The target is recombination endonuclease VII from Streptomyces, or possibly one domain of it. The site of interest combines a loop near the N-terminus, a stretch of strands and one face of a helix.

Target sequence: MNAHEMLPVPRAAGLAPERVTGKRCVWCGGADTVVLGPRLSVIGLALKRWHPRGCRPCTRREASRMHGIHITTCARCAHRDYCSDARALYELALYRQKSG

The binder is a nanobody, starting from this sequence: QLQLVESGGGLVQPGGSLRLSCEASGFTFSTYFMGWYRQAPGKQRELVAFIPSSGITARADSVKGRFTISRDNAKNTVYLQMNSLRPEDTAIYYCAKSLGYDDNLFPGAMKYWGKGTPVTVSS

Here is the predicted structure of the unmutated complex.
């Protein structure tokens, strides 16, 4: 599973339609989004597949937050073993920060 | 140590019933979404039923009207009541814990799995 798919997104219920359809950032409603991968969620009373997108700043912020959570809760990380998920989240959190 | 231990599987005739249990430890059970998943030989693992920390449960279309998910937060246990069992329900059934901050139900979004309990429905 790639790092974009590991990022928690807001519950689809209650989001403006543009955030659910991926026209706007799922977190902030901003434009200029990237693909986060599919989600399978309860919307209404049904299981629905949907395809959120996130703007680059929100995506990096969530990747950084998830990396921090992951390294404290993952058994591989706790034993200081190689963890491809932690590396993928870390690399996603750093993406585009070198350009500034 | 986080653990999820499934039990209650077995061999049953078509039309029969089984009740699966998943006992959880090593985390604050009441705050997490829990799910039952199954994997038949040669197939991908799929969602069977989902229960949030509170509120409305959901089930796959293939088990609607036959399977019911429930939880007992005091006992850190999730249950799957399976009625009107069919040969197509034959699979290993797994309990899984969500990450606790969104409701993505794809198997790939679940990081913590039990070892599974096999269910065989055969005459």
């Amino acid at each position: 599973m790639n790092a974009h798919e590991m990022l928690p997104v807001p519950r689809a219920a209650g989001l403006a339609p543009e955030r659910v359809t991926g026209k706007r950032c799922v977190w902030c409603g901003g434009a200029d989004t990237v693909v986060l991968g599919p989600r399978l969620s309860v919307i209404g009373l049904a299981l629905k597949r949907w395809h959120p997108r996130g703007c680059r700043p929100c995506t990096r912020r969530e990747a950084s937050r998830m990396h921090g959570i992951h390294i404290t809760t993952c058994a591989r990380c706790a034993h200081r073993d190689y963890c491809s998920d932690a590396r993928a989240l870390y690399e996603l959190a750093l993406y585009r920060q070198k350009s500034g | 140590q986080l653990q999820l231990v499934e039990s209650g599987g077995g061999l049953v005739q078509p039309g029969g019933s089984l009740r699966l249990s998943c006992e959880a430890s090593g985390f604050t059970f009441s705050t997490y979404f829990m799910g039952w998943y199954r994997q038949a030989p040669g197939k991908q693992r799929e969602l069977v039923a989902f229960i949030p920390s509170s509120g409305i449960t959901a089930r796959a279309d293939s088990v609607k009207g036959r399977f019911t998910i429930s939880r007992d937060n005091a006992k850190n246990t999730v249950y799957l009541q399976m009625n009107s069992l069919r040969p197509e329900d034959t699979a290993i059934y797994y309990c899984a814990k969500s990450l606790g901050y969104d409701d993505n139900l794809f198997p790939g979004a679940m990081k913590y799995w039990g070892k599974g309990t096999p269910v065989t429905v055969s005459s």

Residues are numbered sequentially along each chain, not by an antibody scheme. Every structure and binding effect here is computed, not measured.

The first mutant, F106I in the binder's CDR3 loop, is predicted to lose affinity relative to the start. The swap trades an aromatic ring for a branched aliphatic side chain, but neither design docks reliably, so contacts cannot explain the difference.

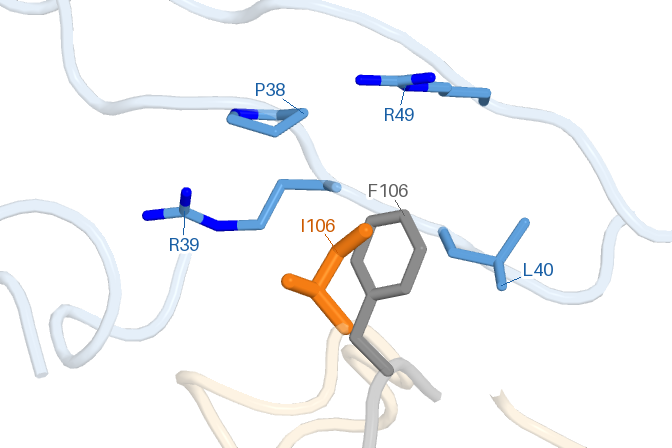
F106I, with the old side chain in gray, the new one in orange, and target Pro38, Arg39, Leu40 and Arg49 in blue. Here and below, any dashes link polar atoms that lie close in one sampled model; some don't hold up in repeat predictions, and the text doesn't count them.

With F50V in CDR2, the modelled association is strongly favored over the start. The nanobody now takes a well-defined position, with Val50 just brushing target Val42 and Leu47. Since valine contributes so little contact, the likely benefit is removing a ring that was in the way. This mutant becomes the running best.

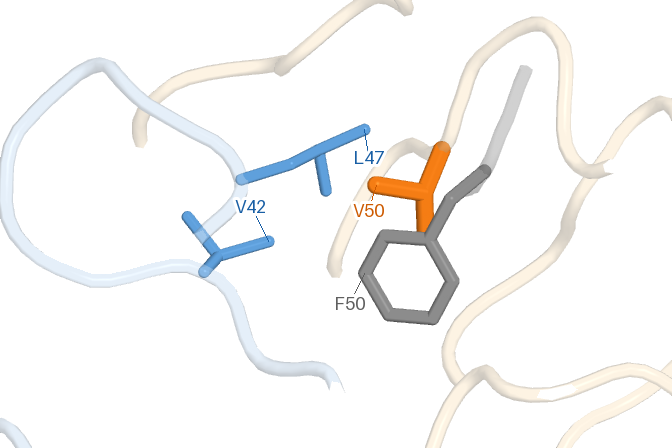
F50V beside target Val42 and Leu47.

Owing to Y101F+A109G, both in CDR3, the predicted complex weakens sharply. Binder Tyr101 had rested against target Met66 and Ile69 on the helix, while binder Ala109 grazed target Met1. Now no reliable pose emerges. The missing hydroxyl, glycine's extra flexibility or both could be responsible.

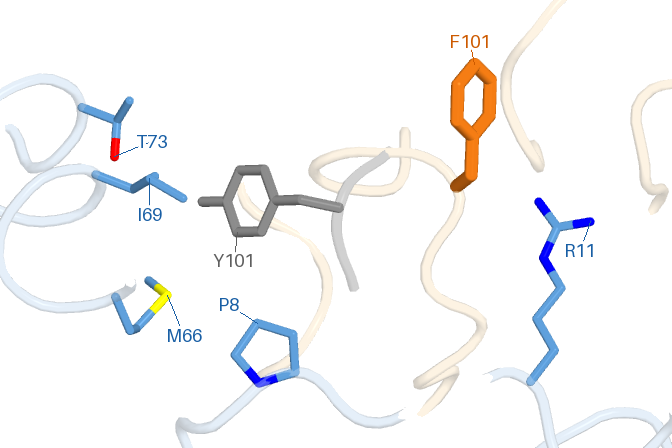
Y101F laid onto the earlier design's pose, near target Met66, Ile69 and Thr73.

The F106D mutant is expected to lose affinity. Binder Phe106 lies against target Pro38, Arg39, Leu40 and Arg49, whereas aspartate makes only a salt bridge to that last arginine. A charge pair apparently cannot replace the ring's broad packing.

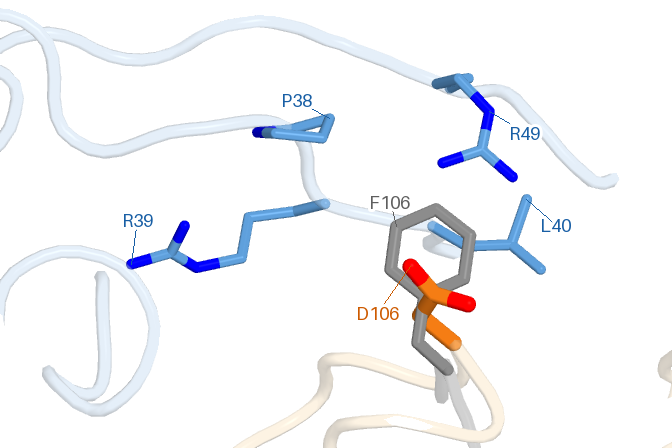
F106D among target Pro38, Arg39, Leu40 and Arg49.

For the binder carrying D103S in CDR3, computed association is heavily disfavored relative to the running best. Asp103 gives up its salt bridge with target Arg11, and serine hydrogen-bonds to target Ser41 instead. Binder Asp102 also slips off target Pro8. Leaving the arginine without its acidic partner seems costly.

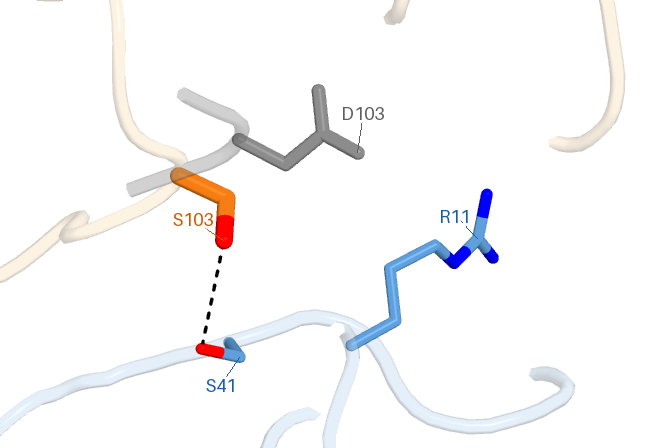
D103S with target Arg11 and Ser41.

With L105Y, also in CDR3, the modelled complex becomes much weaker. Binder Leu105 forms a backbone-to-backbone hydrogen bond with target Leu40 and packs against that residue and neighboring Ser41. Tyrosine keeps all this and reaches target Val42 and Leu47, while the backbone of binder Asp103 gains a hydrogen bond to target Ser41. These contacts leave the loss unexplained: touching more is not always better.

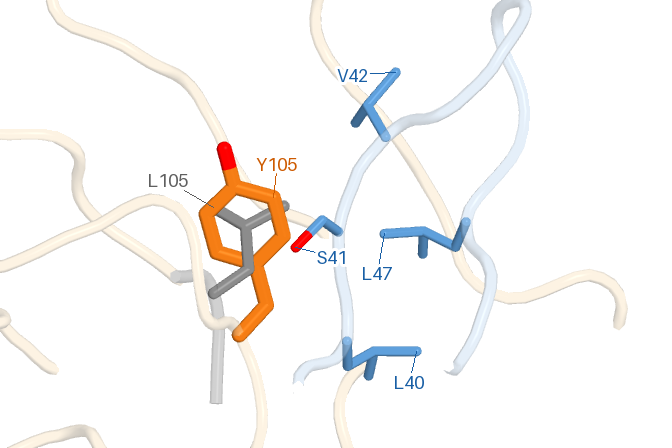
L105Y alongside target Leu40, Ser41, Val42 and Leu47.

The L105P+K111I mutant is predicted to lose a great deal of affinity. Binder Leu105 had held the target strand, and Lys111, later in CDR3, had hydrogen-bonded to target Thr73. The mutant has no dependable placement. Proline lacks a backbone NH and could disrupt strand pairing, though the swaps cannot be judged separately.

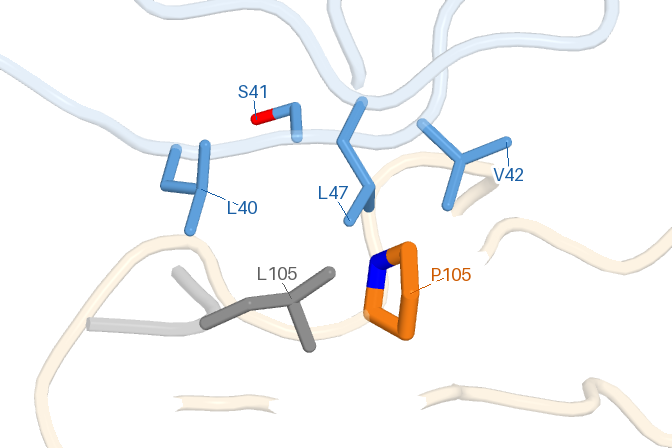
L105P overlaid on the earlier design's pose, with target Leu40, Ser41, Val42 and Leu47.

With D103A, predicted association falls far below the running best. Alanine cannot make the salt bridge from binder Asp103 to target Arg11, and the docking becomes uncertain. Like the serine mutant, this suggests that the current design leans on that charge pair.

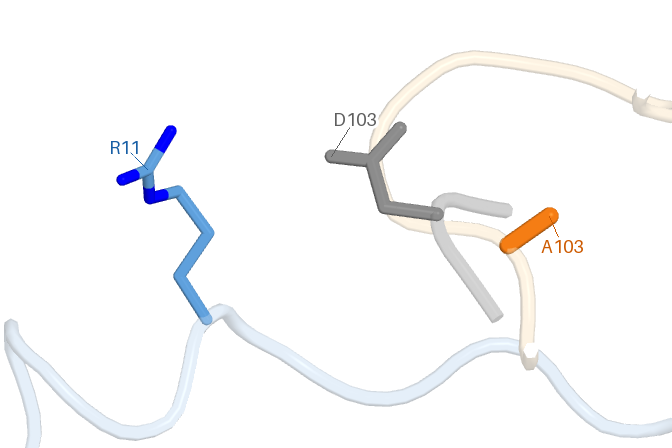
D103A next to target Arg11.

Owing to L105E+G108R in CDR3, the computed complex weakens greatly. Charged side chains replace binder Leu105, which sat on the target strand, and binder Gly108, which skimmed target Met1. No clear pose survives. Glutamate may suit the greasy target Leu40 poorly, but arginine's bulk could matter too.

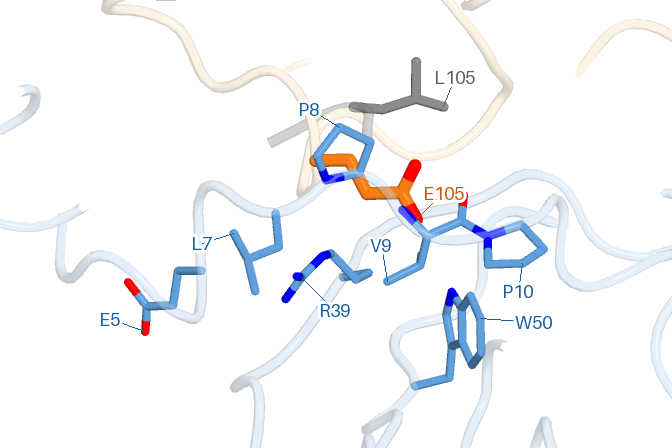
L105E laid onto the earlier design's pose, with target residues including Pro8, Val9, Arg39 and Trp50.

The F33D mutant, changed in CDR1, is expected to gain affinity. Binder Phe33 only grazed target Arg11, whereas Asp33 forms a salt bridge with it. Binder Asp103 gives up its own bridge and settles against target Val9, pairing backbone to backbone, and binder Asp102 also hydrogen-bonds to that valine's backbone. Handing the arginine to CDR1 seems to free CDR3 to grip the target loop. F33D joins F50V in the running best.

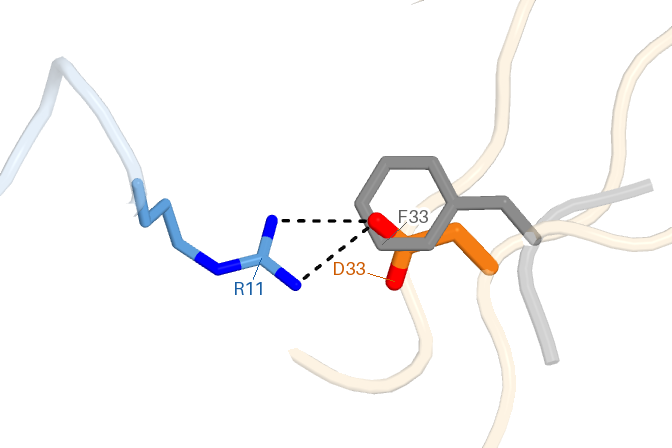
F33D beside target Arg11.

For the binder carrying D33S+G108A, modelled association is strongly disfavored. Ser33 loses the bridge to target Arg11 and finds no lasting contact, while Ala108 brushes target Met1 much as glycine did. Binder Tyr101 also leaves target Ile69, and binder Asp103 stops packing against target Val9. The lost charge is a plausible cause, although this pair does not isolate it.

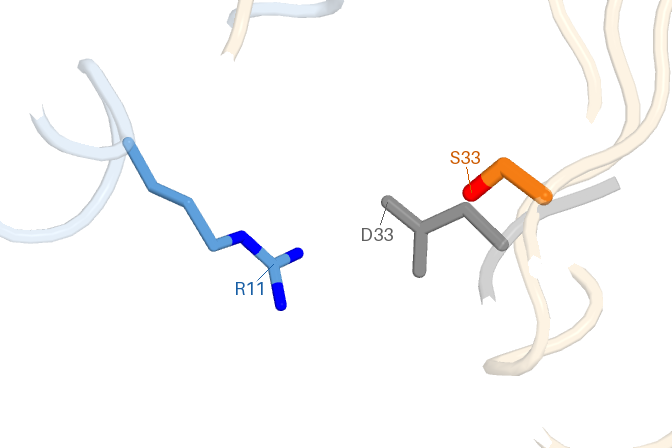
D33S near target Arg11.

With Y101R+G108N, the predicted complex weakens. Tyrosine's packing against target Met66 and Ile69 gives way to an arginine close to target Arg65, where like charges probably repel. Binder Asn108 makes fuller contact with target Met1 than glycine did, but binder Asp103 loses its packing against target Val9.

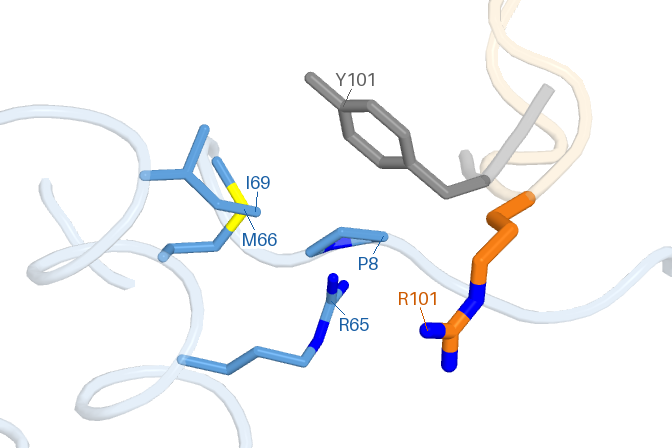
Y101R with target Pro8, Arg65, Met66 and Ile69.

The V50L+D103I mutant shows a large loss of computed affinity. Binder Val50 had lightly touched target Val42 and Leu47, and binder Asp103 had hydrogen-bonded to target Val9, Ala12 and Ser41. The mutant cannot be placed with confidence. Leucine may restore crowding, and isoleucine cannot make side-chain hydrogen bonds, so either could contribute.

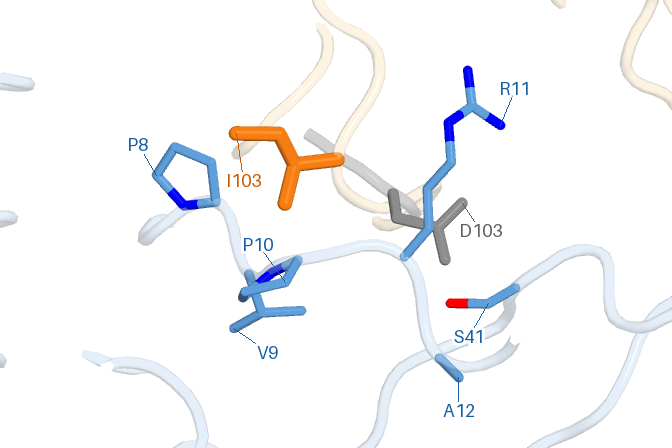
D103I among target Val9, Arg11, Ala12 and Ser41.

With L105D, association is predicted to be far less favorable than for the running best. Leucine's hold on target Leu40 and Ser41 gives way to an uncertain pose. Since both a small acid and a large aromatic fare badly as single swaps, this position appears to need leucine's shape as well as its hydrophobicity.

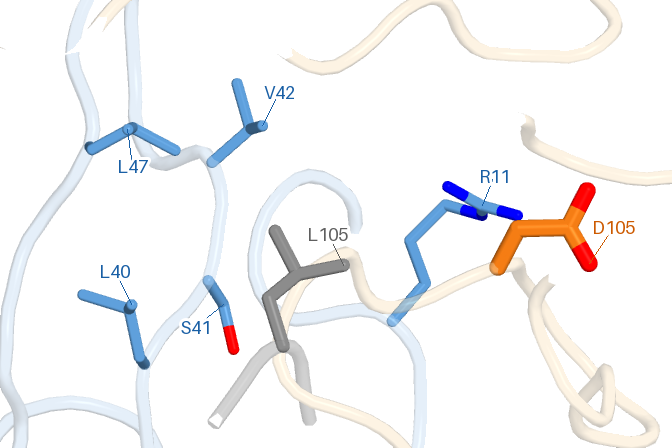
L105D set onto the earlier design's pose, near target Leu40, Ser41, Val42 and Leu47.

Owing to K111P, the modelled complex weakens. In the running best, binder Lys111 only skims target Thr73, and proline makes no persistent contact. Binder Tyr101 meanwhile gains packing against target Pro8. So little is lost directly that proline's constraint on the backbone may be the better explanation.

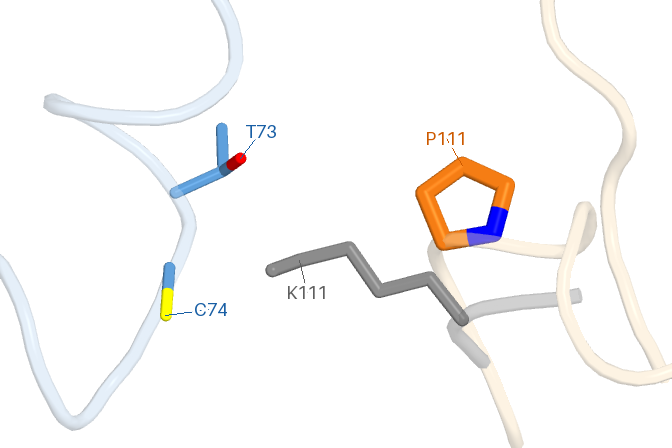
K111P beside target Thr73 and Cys74.

The D102V mutant is expected to lose much of its affinity. Binder Asp102 had packed against target Pro8 and hydrogen-bonded to the backbone of target Val9, whereas valine merely grazes target Glu5 and Met6. Binder Asp103 also loses its backbone bond and packing with target Val9, suggesting that Asp102 helps align this whole stretch.

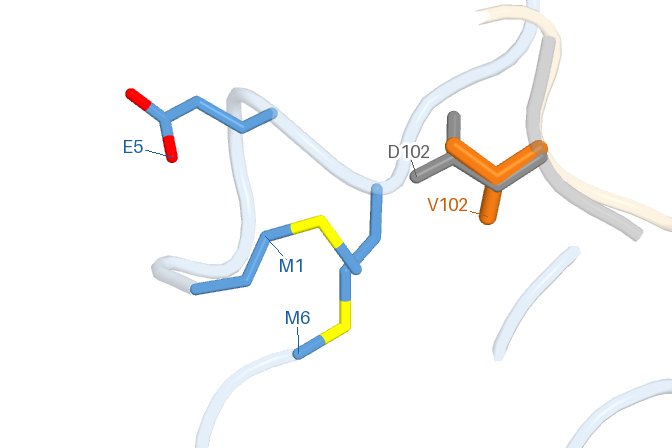
D102V, with the old binder laid onto the new pose, near target Met1, Glu5 and Met6.

For the binder carrying P52Y+D103Y, predicted association is favored over the running best. In CDR2, Pro52 hardly reached target Arg11, but Tyr52 lies against both it and target Val42. Binder Tyr103 keeps the backbone bond with target Val9 and packs against target Pro10 and Arg11, giving up aspartate's bonds to target Ala12 and Ser41. Binder Ile56 loses contact with target Leu45. With binder Asp33 supplying the charge, rings around the arginine may be worth more than those lost contacts, though neither swap can be credited alone. Both are kept.

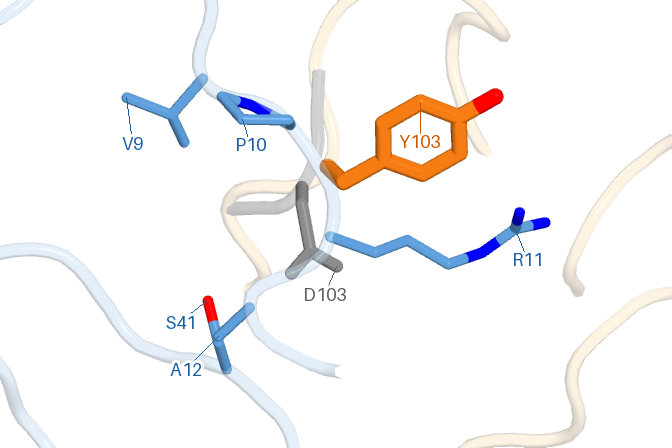
D103Y with target Val9, Pro10, Arg11, Ala12 and Ser41.

The best design overall carries F33D+F50V+P52Y+D103Y. It has a confidently modelled interface and is predicted to bind far better than the start.

Its sequence is: QLQLVESGGGLVQPGGSLRLSCEASGFTFSTYDMGWYRQAPGKQRELVAVIYSSGITARADSVKGRFTISRDNAKNTVYLQMNSLRPEDTAIYYCAKSLGYDYNLFPGAMKYWGKGTPVTVSS

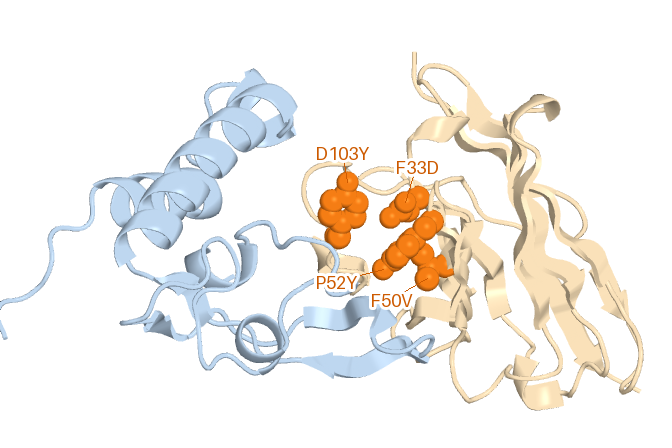
The whole final complex, with the target in pale blue, the binder in pale orange and side chains that differ from the start as orange spheres.

For this target, the predictions favor a CDR3 that pairs with exposed backbone: binder position 103 with target Val9, and binder Leu105 with target Leu40. Binder Asp102 and Asn104 add short polar side chains that hydrogen-bond to those same backbones. Around them, the preferred packing comes from leucine at 105, an aromatic ring at 106 across target Pro38, Arg39, Leu40 and Arg49, and tyrosine at 101 against target Met66 and Ile69. Binder Lys111 reaches target Thr73.

Target Arg11 appears to want an acidic partner, best supplied from binder position 33. With that in place, tyrosines at binder positions 52 and 103 are favored as a pair. The hydrophobic patch of target Leu40, Val42 and Leu47 is met by modest nonpolar side chains: the binder's Val50, Ala58 and its own framework Leu47.

On the binder, the predictions argue against a bulky ring at 50, tyrosine or an acid at 105, trading away the ring at 106, valine at 102 and proline at 111. They also caution against leaving target Arg11 without a countercharge and, less certainly, against placing a positive charge near target Arg65.